Nanobody edits against tubulin-specific chaperone A

The target is tubulin-specific chaperone A from Smittium culicis, possibly just one domain of the protein. The site of interest is a helical surface where hydrophobic side chains lie among lysines and acidic residues.

Target sequence: MSSLKSLKIKSGSLSRLAKDKIVYIKESEQIKLKIDELVKNNADEWDIKKQREILEETLNMLPGCDKRIAVAHEDLSNLVVS

Starting nanobody (VHH): EVQLQESGGGLVQAGGSLRLSCAASGSTISSDNMGWYRQAPGKQREVVAVITSDGLAAYVDSVKGRFTISRDNAKNTVYLQMNSLKPEDTAVYYCNVLGVDKSSYGEWGKGTLVTVSS

Here is the predicted structure of the unmutated complex.
């Protein structure tokens, strides 16, 4: 496998991982705003708790994304330097 | 403490363009993920676009392809380029730092009003 082909594969992998992370961030922001609205409107406590659980699940995806991005970034950096 | 000031809003005809600015002072935002939000009269505030500290961006479906979020860390500023504006884009636009905690955004600024006439 040529160095150029390896570089293209690693760059594509990094791009996909970065897309995943930003989508989770956007979704978490949407949920945070929804929770703020529910609290301001004195919505049922069960509905608020459900939204907070969804927010927690969404945010819990981020550490894994960060680890995979860091590994992919290091792999790409090592390939370019060598 | 970061303080954010939105500007660049105004009255524009449908199909037109505007560029919003979010200038930060009191602290550097270069390491922060940032967002643009909007609130139309009588509606809840909604996310429009987000950008990470390293420049990755995402958009809500209603603005994808028409709006572009960007940042200039040297100027400590975030931008929202709005093209092909529609009357439903009429709102007060706000920027903020994406909260680390689920319940806190810090203070919202006054925002900048965008009015899109038909």
């Amino acid at each position: 496998m040529s160095s150029l082909k390896s570089l293209k594969i690693k760059s594509g992998s990094l791009s996909r991982l970065a897309k995943d992370k930003i989508v989770y961030i956007k979704e978490s922001e949407q949920i945070k705003l929804k929770i703020d609205e529910l609290v301001k409107n004195n919505a049922d406590e069960w509905d608020i708790k459900k939204q907070r659980e969804i927010l927690e699940e969404t945010l819990n995806m981020l550490p894994g994304c960060d680890k995979r991005i860091a590994v992919a970034h290091e792999d790409l950096s090592n390939l370019v330097v060598s | 403490e970061v303080q954010l000031q939105e500007s660049g809003g105004g009255l524009v005809q449908a199909g037109g363009s505007l560029r919003l600015s979010c200038a930060a002072s009191g602290s550097t935002i270069s390491s922060d993920n940032m967002g643009w939000y909007r609130q139309a009269p009588g509606k809840q505030r909604e996310v429009v676009a987000v950008i990470t500290s390293d420049g990755l961006a995402a958009y809500v479906d209603s603005v994808k392809g028409r709006f572009t979020i960007s940042r200039d860390n040297a100027k400590n500023t975030v931008y929202l380029q709005m093209n092909s504006l529609k009357p439903e884009d009429t709102a007060v636009y706000y920027c903020n730092v994406l909260g680390v905690d689920k319940s806190s955004y810090g203070e919202w600024g006054k925002g900048t009003l965008v009015t899109v006439s038909s």

All structures here are computed, and each verdict on whether binding rises, falls or holds is likewise a prediction, not a measurement. Residues are numbered sequentially along each chain, not by an antibody scheme. Each design is made from the best one so far, called the reference, and compared with it. The first reference is the starting nanobody, which has no reliably modelled position on the target, so its contacts are unknown.

1. What does L56K do in the binder's CDR2? It replaces a hydrophobic leucine with a long, positively charged side chain. The design ranks lower and is set aside. Its placement is also uncertain, so no contact explains the result.

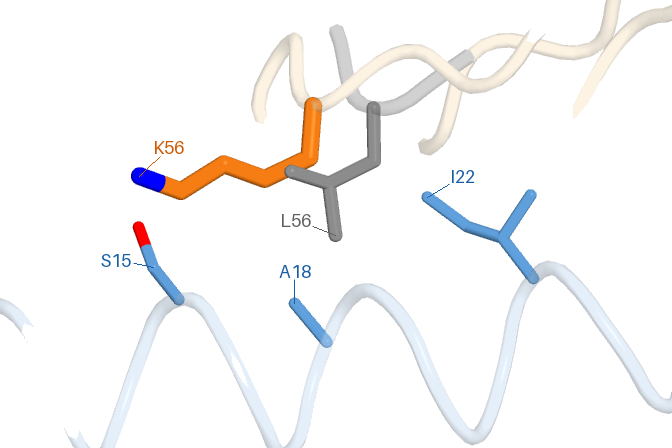
L56K near target Ser15, Ala18 and Ile22, with the old side chain in gray, the new one in orange and target residues in blue. The close-ups each come from a single predicted structure, whose polar contacts are dashed; some don't hold up in repeat predictions, and the text doesn't count them.

2. How does L56Y + D101T fare? The pair puts an aromatic ring in CDR2 and removes a negative charge from CDR3. The result is a predicted loss. There is still no dependable pose, and the effects of the two edits cannot be separated.

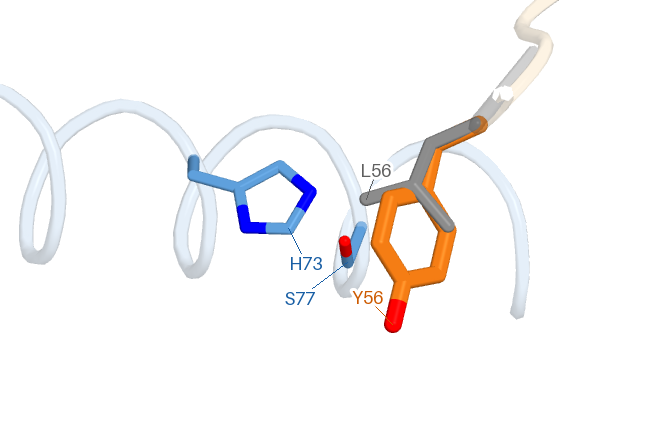
L56Y with target His73 and Ser77, the old binder overlaid on the new pose.

3. What happens with Y105E? An aromatic residue of CDR3 becomes an acidic one, and the edit is predicted to be harmful. Losing the ring's broad packing surface could matter, but the binding geometry is too uncertain to tell.

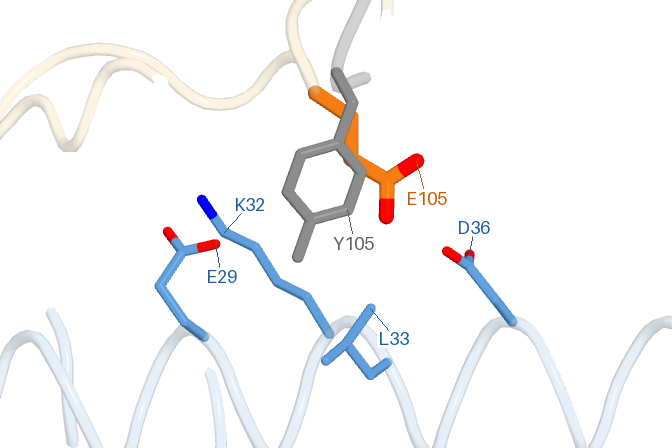
Y105E near target Glu29, Lys32, Leu33 and Asp36.

4. What about L56F + D101G? Position 56 stays hydrophobic but grows, while position 101 loses its side chain. This design ranks lower and remains without a clear placement. Either edit could be responsible.

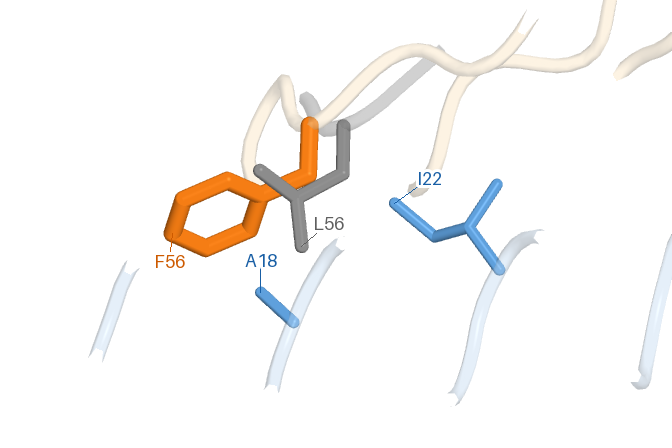
L56F near target Ala18 and Ile22.

5. What follows from reversing a CDR3 charge with K102D? A long, basic side chain becomes short and acidic, which is predicted to destabilize the complex. No trustworthy pose emerges to show why.

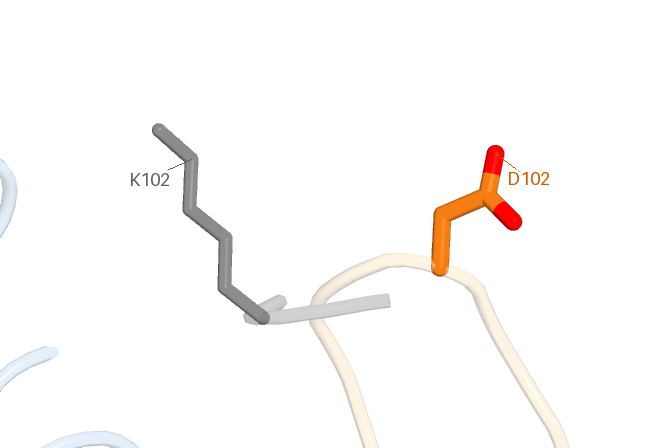
K102D, the old binder overlaid on the new pose, with no target residue near enough to draw.

6. How does T52W affect the design? The small, polar Thr52 of CDR2 gives way to the bulkiest side chain. The outcome is a predicted loss. The binder's position stays unresolved, so the cause is unknown.

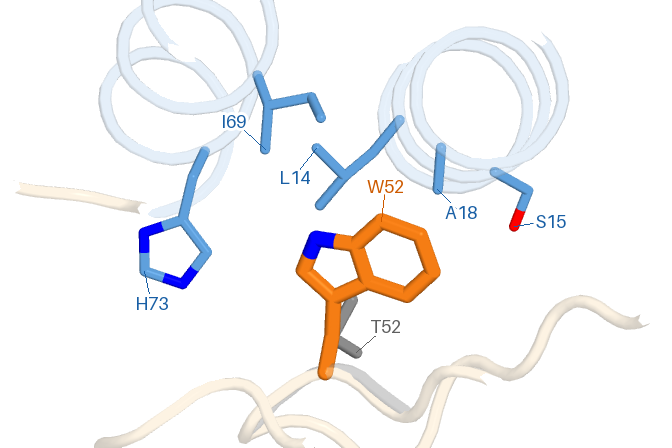
T52W with target Leu14, Ser15, Ala18, Ile69 and His73, the old binder overlaid on the new pose.

7. What is the effect of V50N? This CDR2 edit exchanges a branched hydrocarbon for a polar amide of similar size. It ranks lower, again with no reliable contacts to interpret.

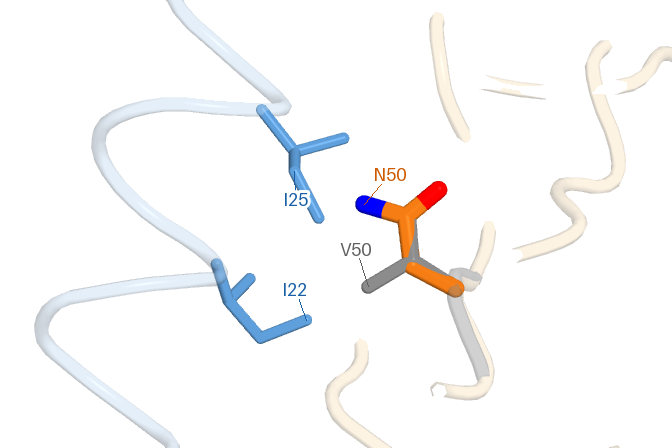
V50N with target Ile22 and Ile25, the old binder overlaid on the new pose.

8. Where does Y105N leave the design? The CDR3 ring is replaced by a small, neutral amide, and the edit is predicted to be harmful. The pose remains uncertain. Since glutamate also loses here, the common cause may be removal of the ring more than any added charge.

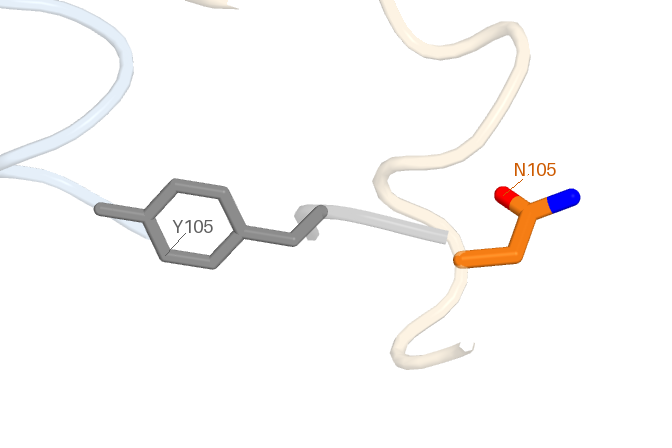
Y105N, the old binder overlaid on the new pose, with no target residue near enough to draw.

9. What does T52D do? It keeps this CDR2 side chain small and gives it a negative charge. The result is a large predicted gain, and the design becomes the reference. The binder now has a defined pose, yet its Asp52 only grazes target Ile22, which does not explain so large a change. Aspartate might shape the loop or complement nearby target lysines, although no salt bridge appears.

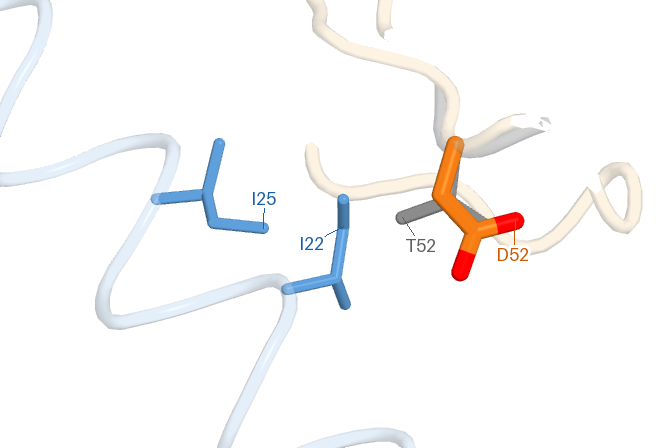
T52D near target Ile22 and Ile25.

10. What happens when L98K is added? In the reference, the binder's Leu98 in CDR3 rests against target Glu29. The design ranks far lower and is dropped. The defined pose disappears, even though lysine and glutamate carry opposite charges. Position 98 probably needs close hydrophobic packing, where a charged group would be costly to bury.

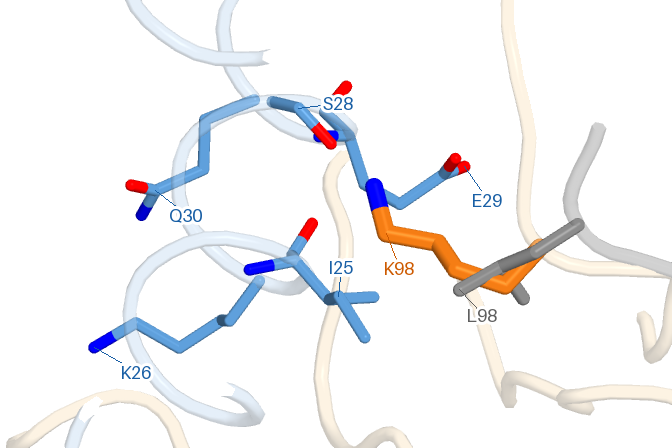
L98K with target Ile25, Lys26, Ser28, Glu29 and Gln30, the variant overlaid on the earlier pose.

11. How does K102M + Y105F fare in CDR3? The binder's Lys102 only brushes target Lys32 and Leu55, and its Tyr105 makes marginal contact with Lys32. Together the edits are predicted to stabilize the complex, and both pass into the new reference. Met102 packs against target Ile25 and Leu59, and its backbone forms a hydrogen bond to Lys32. Phe105 lies against target Lys32, Leu33 and Asp36. Methionine offers lysine's reach without its charge, and phenylalanine keeps the ring without the hydroxyl, so both plausibly settle more easily onto nonpolar surface. Neither is tested alone, so the credit belongs to the pair.

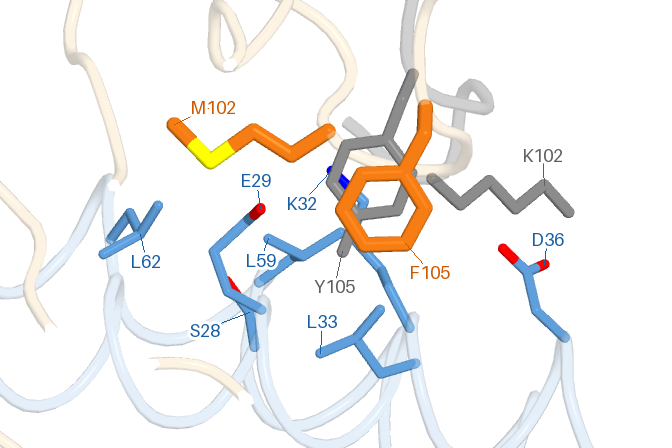
K102M + Y105F with target Ser28, Glu29, Lys32, Leu33, Asp36, Leu59 and Leu62, the old binder overlaid on the new pose.

12. What comes of S31D in CDR1? The binder's Ser31 has no consistent contact with the target. The edit brings a large predicted loss and is discarded. The binder can no longer be placed reliably, and the contacts offer no explanation. An indirect effect on loop shape or charge balance is possible.

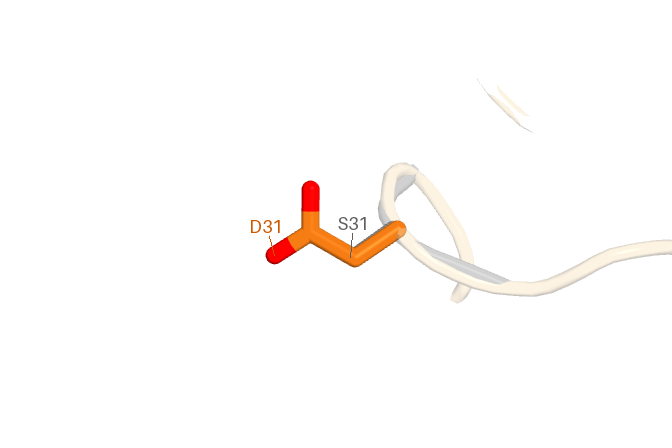
S31D, the variant overlaid on the earlier pose, with no target residue near enough to draw.

13. How does V50L compare with the reference? The binder's Val50 sits against target Ile22 and Lys26, and leucine is one carbon larger. The design ranks far lower, so valine stays. The pose becomes uncertain, which suggests a snug space that leucine fits poorly. Asparagine also loses here in the starting design, so both shape and nonpolar character seem to count.

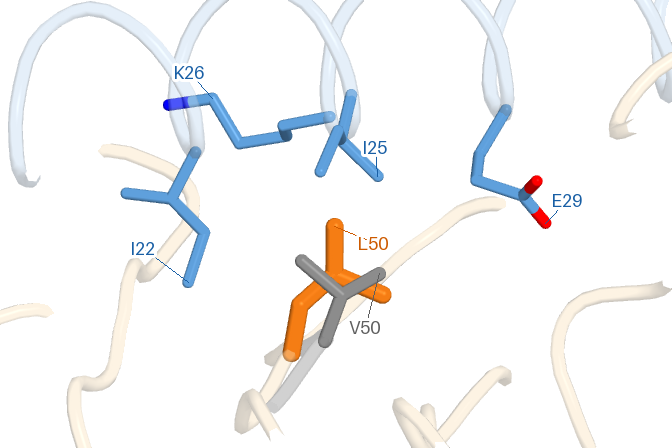
V50L near target Ile22, Ile25, Lys26 and Glu29.

14. What does L98I change? Leu98 of the binder packs against target Glu29, and isoleucine has the same size with its branch nearer the backbone. The edit is predicted to be helpful and joins the reference. Ile98 keeps the Glu29 contact and also meets target Ile25. The shifted branch likely fits the helix surface better while keeping the nonpolar character that lysine lacks.

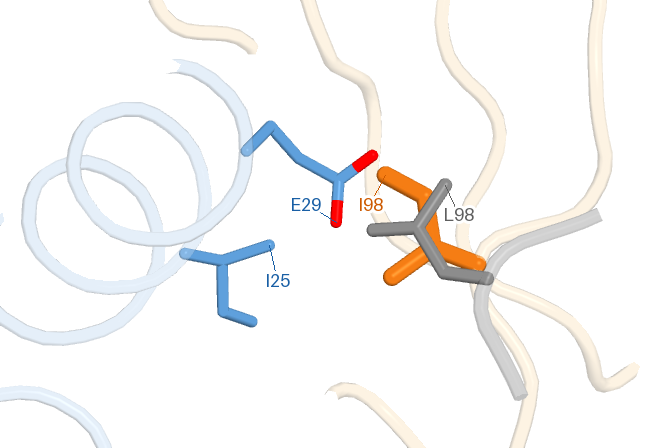
L98I near target Ile25 and Glu29.

15. And what of I98Y? The binder's Ile98, lying against target Ile25 and Glu29, is exchanged for a large ring with a hydroxyl. This is predicted to destabilize the complex greatly, and isoleucine is retained. No dependable pose survives. Taken with the lysine and leucine results, this suggests room only for a compact aliphatic side chain.

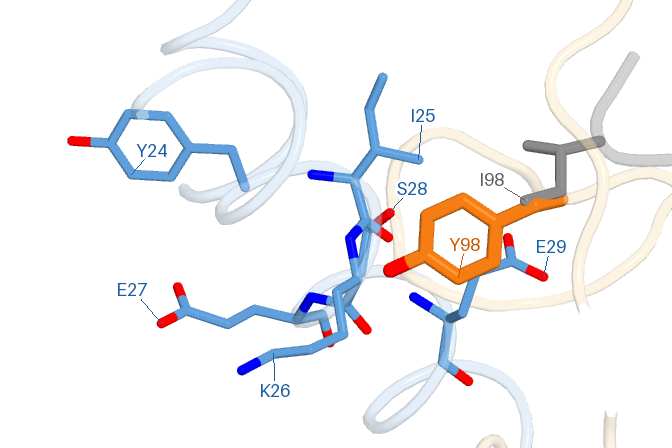
I98Y with target Tyr24, Ile25, Lys26, Glu27, Ser28 and Glu29, the variant overlaid on the earlier pose.

16. What is the effect of S103Q? The binder's Ser103 in CDR3 lightly touches target Lys32, Leu55 and Leu59. The edit is predicted to be harmless, ranking about level with the reference, and is not carried forward. Gln103 grazes only Lys32, and the loop's other contacts shift. The backbone hydrogen bonds to target Lys32 from the binder's Met102 and Ser104 give way to one from Gly99. Val100 takes over target Leu62 from Met102, which gains a contact with target Arg52. These exchanges may roughly cancel.

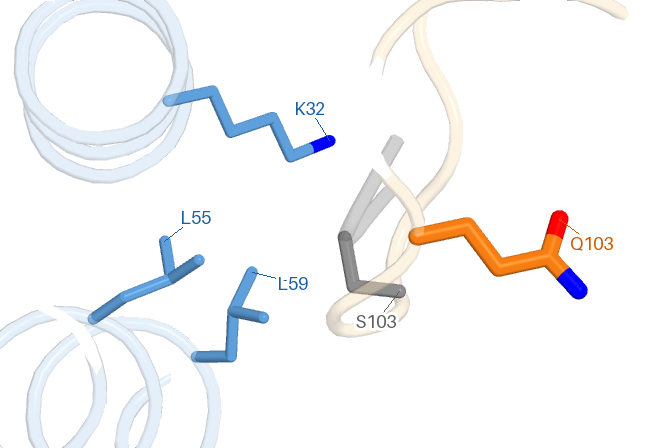
S103Q near target Lys32, Leu55 and Leu59.

The best design overall is design 14, which carries T52D + L98I + K102M + Y105F. It ranks far higher than the start, and its interface is predicted with confidence.

Final sequence: EVQLQESGGGLVQAGGSLRLSCAASGSTISSDNMGWYRQAPGKQREVVAVIDSDGLAAYVDSVKGRFTISRDNAKNTVYLQMNSLKPEDTAVYYCNVIGVDMSSFGEWGKGTLVTVSS

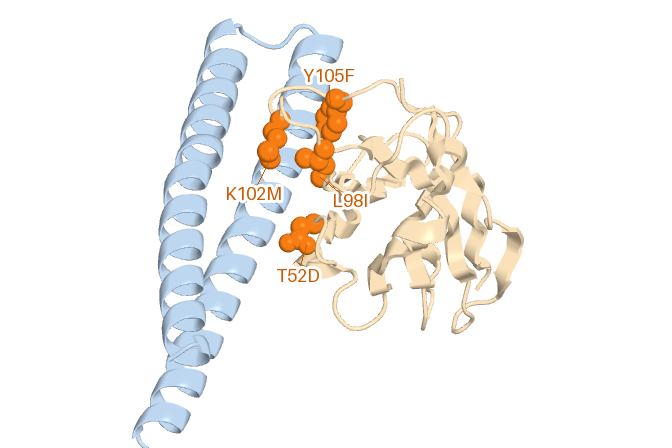
The whole final complex, with the target in pale blue, the binder in pale orange and the side chains that differ from the start as orange spheres.

What does this target want from a binder? The predictions favor close, mostly hydrophobic packing along its helices. In CDR3, they favor a compact aliphatic residue at 98, with isoleucine meeting target Ile25 and Glu29. They also favor the pairing of a flexible, nonpolar Met102 on target Ile25, Leu59 and Leu62 with an aromatic Phe105 on Lys32, Leu33 and Asp36. The backbones of the binder's Met102 and Ser104 hydrogen-bond to target Lys32.

In CDR2, the small Val50 fits against target Ile22 and Lys26, Leu56 covers Ala18 and Ile22, and Ala58 meets Ile22, Val23 and Lys26. The backbone of Ala57 hydrogen-bonds to target Lys19. Aspartate is strongly favored at binder position 52, despite little direct contact.

The framework also carries the modelled interface, though no edit tests it. The binder's Tyr37 hydrogen-bonds to target Glu29 and joins Arg45 and Trp108 in packing on Leu33. Val47 rests on target Glu29 and Gln30, and Gln44 on Glu37.

The predictions argue most strongly against lysine or tyrosine at binder position 98, leucine at 50 and aspartate at 31. On weaker evidence, from designs with uncertain poses, they also disfavor asparagine at 50, tryptophan at 52, lysine at 56, aspartate at 102, and glutamate or asparagine in place of the ring at 105.